# Redesigning a minibinder for cytokinin riboside 5'-monophosphate phosphoribohydrolase

The target is cytokinin riboside 5'-monophosphate phosphoribohydrolase from unclassified Candidatus Saccharibacteria.

Target sequence: MDTTKTNNEPETEIDPRLQLKAVQALIKHQTTERLSRIDREFADGFEIINRYTDTVCVFGSARFTEDHPYYQQARNVSAAISKEGYTIVTGGGGGIMEAGNRGAFESDGKSLGFNIKLPHEQVLNPYTTESMPFNYFFARKVILAYGAGAYLFFPGGFGTLDELFEVLTLIQTGKMPKAPVVLVGVDFWTDLDEFIKKHMVDHAKTITPGDEQLYTVTDDVAEIISRINTYNQPVQELTRDTLANV

Starting binder: SEWEELEEMAESLIIKKSILKAAKNSGKMSPRVFLWYLLLQKIYRKDEKEFEEKLKRVLKKEQ

All structures and binding effects described here are computed predictions, not laboratory measurements.

## Round 1: I19→W, V33→R

What do two larger side chains do?

Prediction: Binding is greatly reduced. The binder's I19 originally nestles against target F42, F46 and V142, while its V33 only grazes the surface. The variant cannot be placed reliably, perhaps because tryptophan overfills that hydrophobic patch. The starting design remains the current lead.

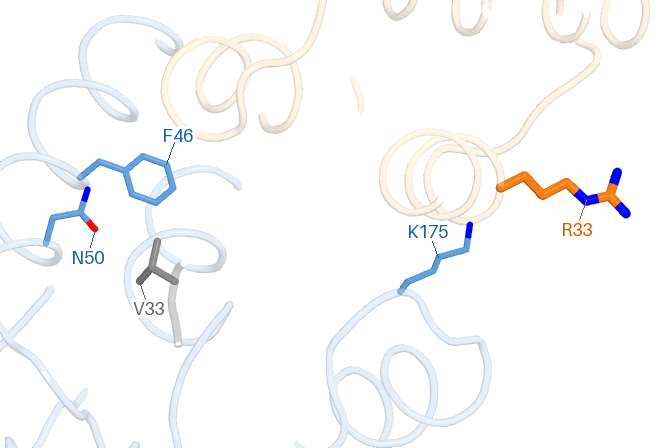
V33→R overlaid on the earlier pose near target F46, N50 and K175, with the old side chain gray, the new orange and target residues blue. These views use one predicted model apiece and draw its polar contacts as dashes; the text follows the consensus of the predictions, so the two can differ.

## Round 2: S18→R, A23→M, V33→R, R45→K

How does V33→R fare in different company?

Prediction: The modelled interaction gets much stronger, and this becomes the current lead. In a shifted pose, binder R33 hydrogen-bonds to target T55 and the backbone of I49, Y52 and Y146. Binder R18 replaces serine's hydrogen bond to target D39 with a salt bridge, M23 reaches target Y146, and position 45 makes no lasting contact.

No substitution earns sole credit, but arginine is evidently tolerated at 33, casting suspicion on the earlier tryptophan.

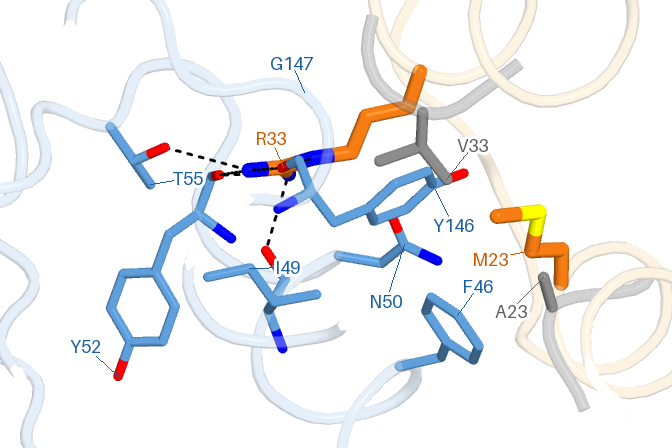
V33→R and A23→M with target F46, I49, Y52, T55 and Y146.

## Round 3: E11→P, R33→L, L38→H, L59→M

What follows from changing both helices?

Prediction: Affinity is far lower, with no dependable binding arrangement. Leucine cannot supply the side-chain hydrogen bonds of binder R33, and proline may disrupt the first helix, so there are several possible causes.

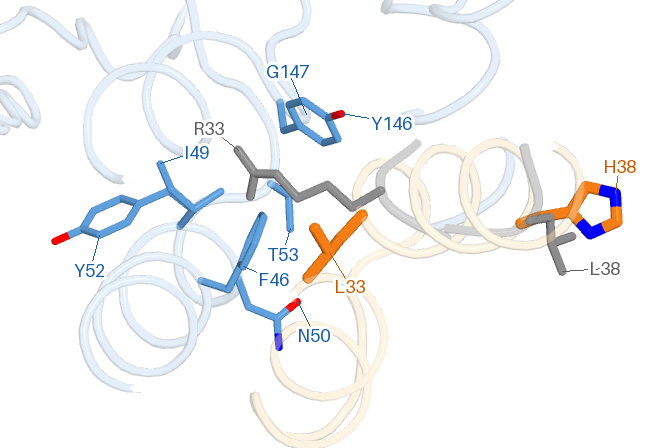
R33→L and L38→H with target I49, Y52 and Y146.

## Round 4: E11→R, I15→Q, R33→N, L39→R

How does a more polar face perform?

Prediction: It strongly destabilizes the modelled complex, leaving the binder's placement uncertain. In the current lead, I15 rests on target F138, and L39 on target K175, M176 and P177. Polar replacements may spoil that packing, and asparagine probably lacks arginine's reach.

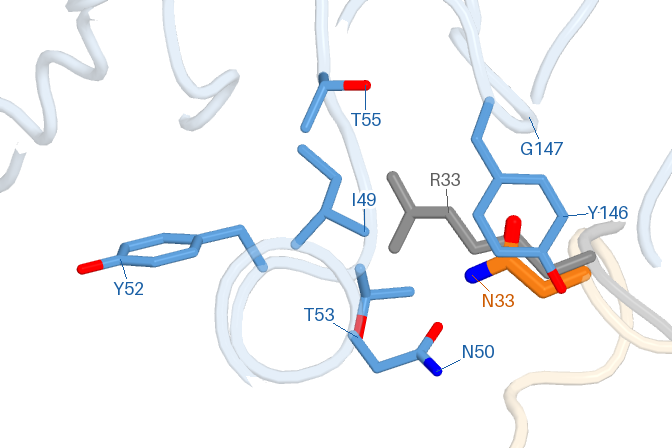
R33→N overlaid on the earlier pose near target I49, Y52 and Y146.

## Round 5: K28→G, I43→V

What happens when two side chains shrink?

Prediction: The modelled interaction gets much weaker, and no convincing pose emerges. Beforehand, binder K28 just brushes target N50, while I43 leans on target K175. These modest contacts hardly explain the drop, though glycine might loosen the loop between the binder's helices.

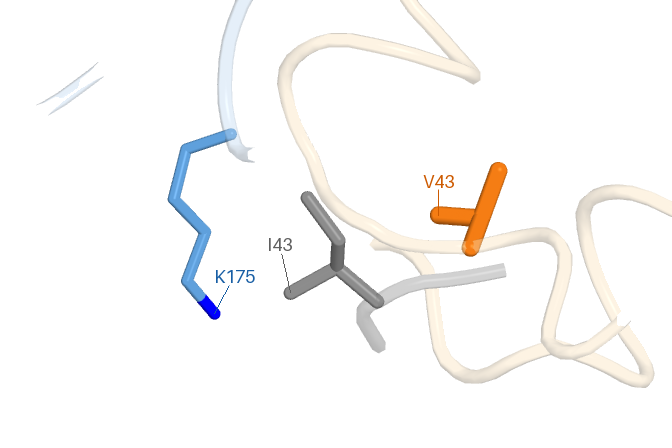
I43→V beside target K175.

## Round 6: R32→H, F34→Y

What about the neighbours of binder R33?

Prediction: Binding is sharply reduced, and the pose becomes unreliable. Binder R32 forms a salt bridge with target D54 and a hydrogen bond with N232, whereas binder F34 has no regular partner. The shorter, mostly neutral histidine is therefore the likelier cause, although it is not tested alone.

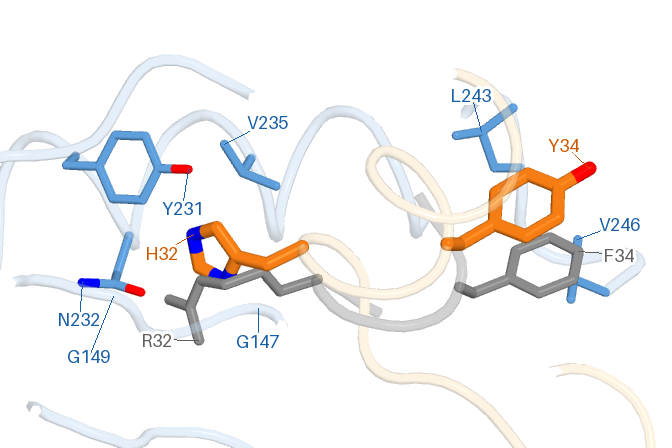
R32→H and F34→Y with target G147, G149, Y231 and N232.

## Round 7: F34→W, L59→T

Do a bigger ring and a small polar residue matter?

Prediction: Binding is essentially unchanged, so the current lead stays. Neither ring at binder position 34 engages the target consistently. Threonine gives up leucine's contact with target L18, suggesting that contact is dispensable.

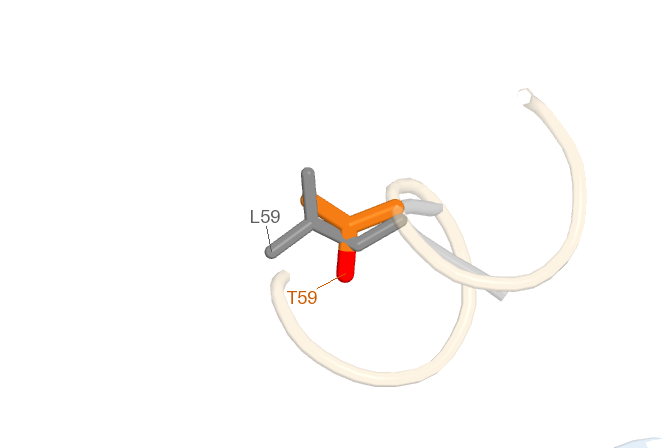
L59→T, with the old binder overlaid on the new pose and no target residue close enough to draw.

## Round 8: P31→S, L59→F

What if position 59 turns aromatic while a proline is replaced?

Prediction: Affinity is much lower. Binder S31 gains contact with target V235, and F59 meets target P16 instead of L18, but binder R33 loses a backbone hydrogen bond to target Y146. Proline may help position the two arginines that follow it, though the contacts leave the cause open.

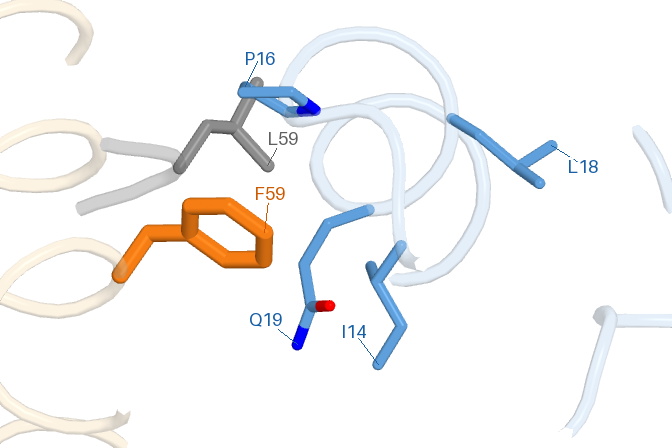
L59→F near target I14, P16, L18 and Q19.

## Round 9: I14→T, M23→F, R33→V, I43→V

How does restoring V33 play out alongside other substitutions?

Prediction: The set is expected to weaken binding greatly, and it yields no trustworthy pose. Valine cannot reproduce the hydrogen-bond network of binder R33. However, the other replaced residues contact target Q30, F46, Y146 and K175, so the blame may be shared.

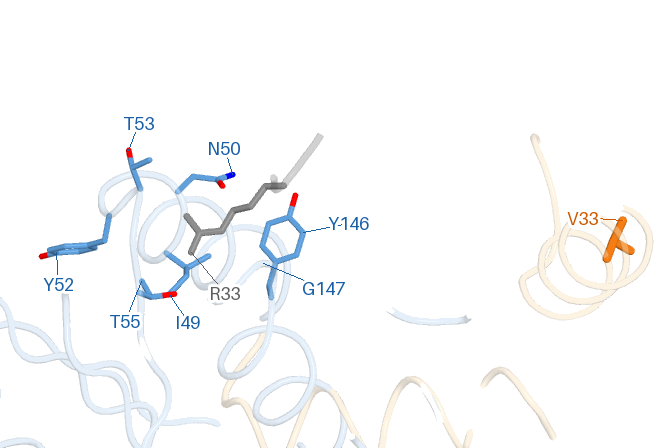
R33→V overlaid on the earlier pose near target I49, Y52 and Y146.

## Round 10: F34→K, I43→D

What do charges do in place of two hydrophobic residues?

Prediction: Binding is improved, and both substitutions enter the current lead. Binder D43 keeps isoleucine's contact with target K175 and adds a salt bridge, a plausible source of the gain. Binder K34 finds no consistent partner, though it could contribute indirectly. The gain comes despite R33 losing its hydrogen bond to target T55 and a backbone one to Y146.

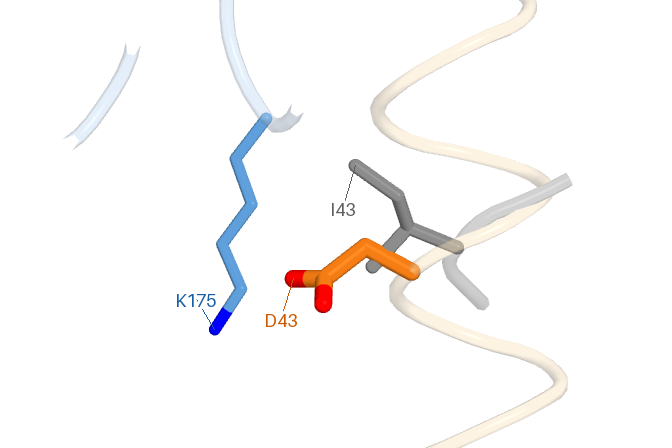
I43→D beside target K175.

## Round 11: A10→W, L35→F

How does the target respond to extra aromatic bulk?

Prediction: The modelled interaction gets far weaker. Binder W10 newly reaches target I27 and T31, and F35 adds target T242 while keeping P177. But the binder moves, and its R32 loses the salt bridge to target D54, which may outweigh the added packing.

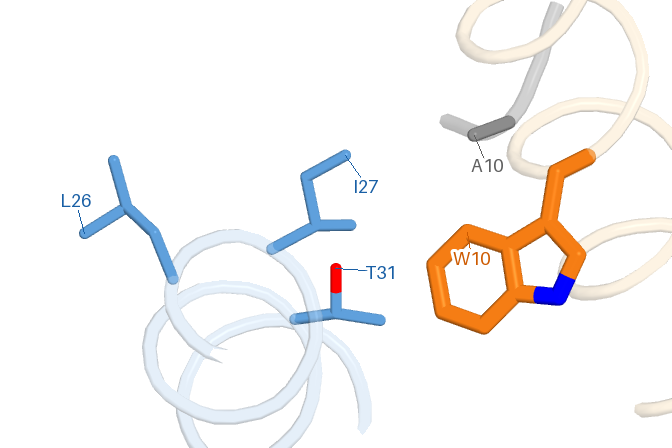
A10→W near target L26, I27 and T31.

## Round 12: I14→F, F51→L

What if one helix gains a phenylalanine and the other loses one?

Prediction: Affinity is lower. Binder position 14 still touches target L35, and position 51 remains unengaged. Only the contact between binder L59 and target I14 disappears, which does not clearly explain the result.

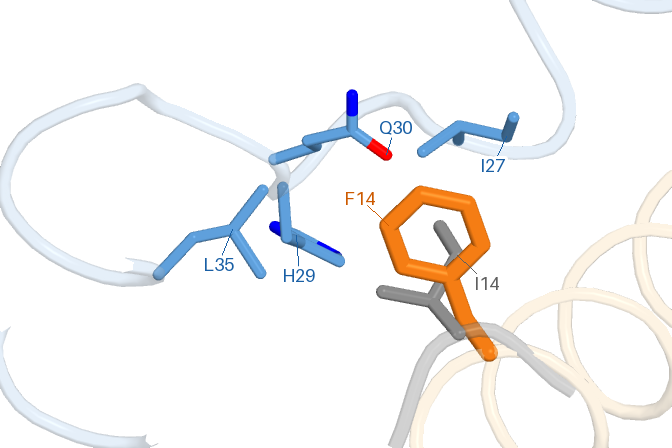
I14→F near target I27, H29, Q30 and L35.

## Round 13: L55→Y, E62→M

Does reshaping the binder's C-terminal end make a difference?

Prediction: Affinity is about the same, and neither substitution is kept. Binder Y55 and M62 pick up contacts with target L20 and P16, while binder L59 lets go of target I14 and Q19. These changes may cancel, or simply matter little.

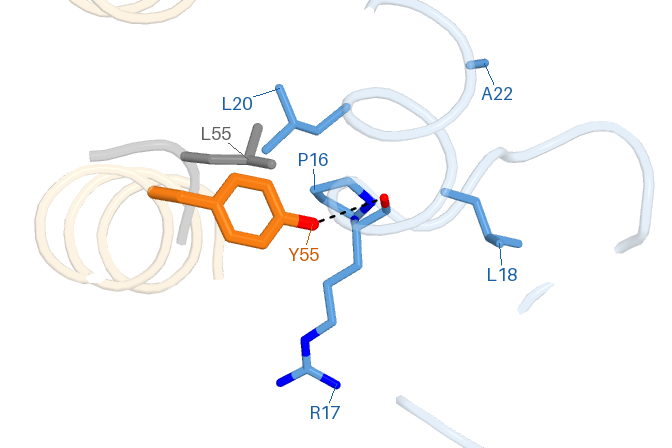
L55→Y near target P16, L18 and L20.

## Round 14: I19→L, M23→A

What comes of pairing an isomer swap with a return to alanine?

Prediction: The pair stabilizes the modelled complex and is carried forward. Binder L19 retains target F42, F46 and V142, while A23 keeps target F46 but releases Y146. The pose adjusts, bringing binder I15 onto target F42 and binder W36 onto target V142, at the cost of some other packing. A snugger hydrophobic fit is plausible, with neither substitution isolated.

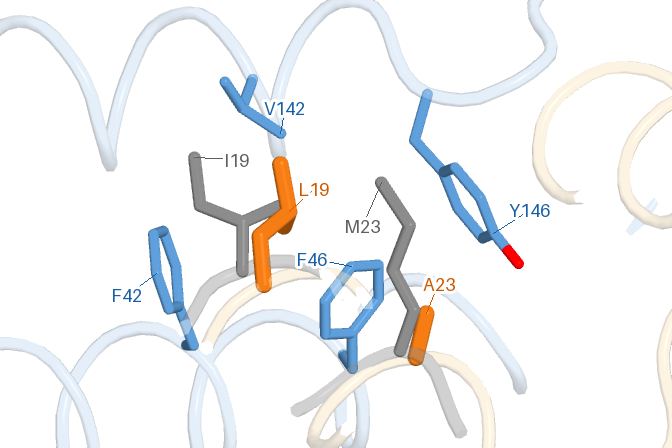
I19→L and M23→A with target F42, F46, V142 and Y146.

## Round 15: R18→S, L19→I

What happens when two starting residues return?

Prediction: Binding is roughly unchanged, and the current lead stands. The pose shifts, binder S18 trades the salt bridge with target D39 for a hydrogen bond, and I19 covers the same patch as leucine. Neither R18 nor L19 appears essential to the binder.

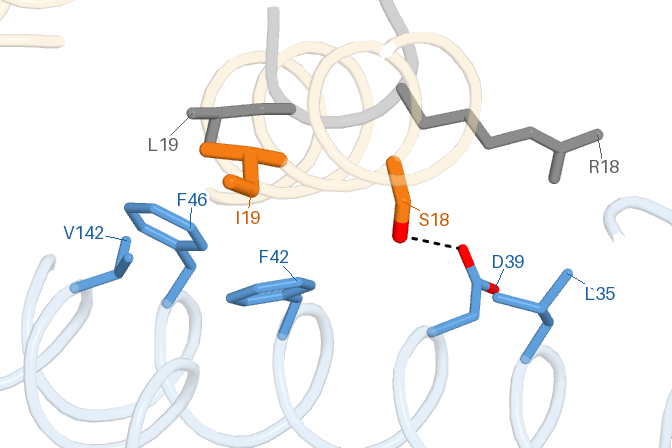
R18→S and L19→I with target L35, D39, F42, F46 and V142.

## The resulting design

The best design comes from round 14, with predicted affinity far higher than at the start. It carries S18→R, I19→L, V33→R, F34→K, I43→D and R45→K, and its interface is modelled with confidence.

Final binder: SEWEELEEMAESLIIKKRLLKAAKNSGKMSPRRKLWYLLLQKDYKKDEKEFEEKLKRVLKKEQ

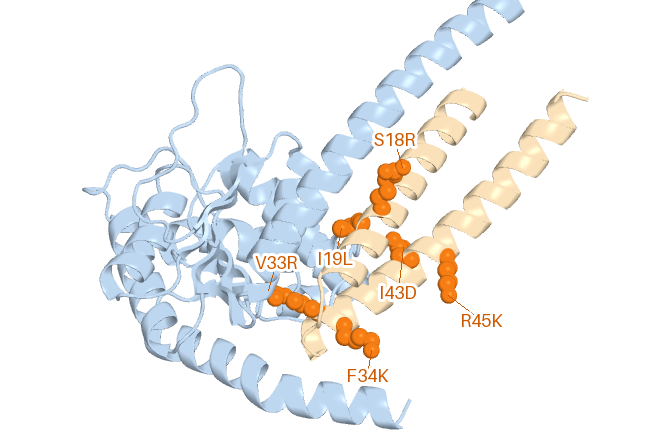
The whole final complex, with the target pale blue, the binder pale orange and side chains that differ from the start as orange spheres.

## What this target wants

On the binder's first helix, the predictions favor small to medium hydrophobic residues: I15, L19 or I19, A22 and A23 cover the patch around target F42, F46, F138 and V142. At its edges, binder E11 pairs with target R34, arginine or serine at 18 with target D39, and S26 with target N50.

On the second helix, they favor long hydrogen-bond donors: R32 for target D54, Y231 and N232, and R33 for the target backbone at I49, Y52 and Y146. The binder's hydrophobic L35, W36 and L39 gather around target P177, and aspartate at 43 complements target K175.

Substitutions to avoid, all judged in combinations, include replacing binder P31, R32 or R33, putting glycine at 28, making 15 and 39 polar, and adding aromatic bulk at 10, 14, 19 or 35. New contacts with the target's N-terminal stretch bring no predicted gain in the variants tried.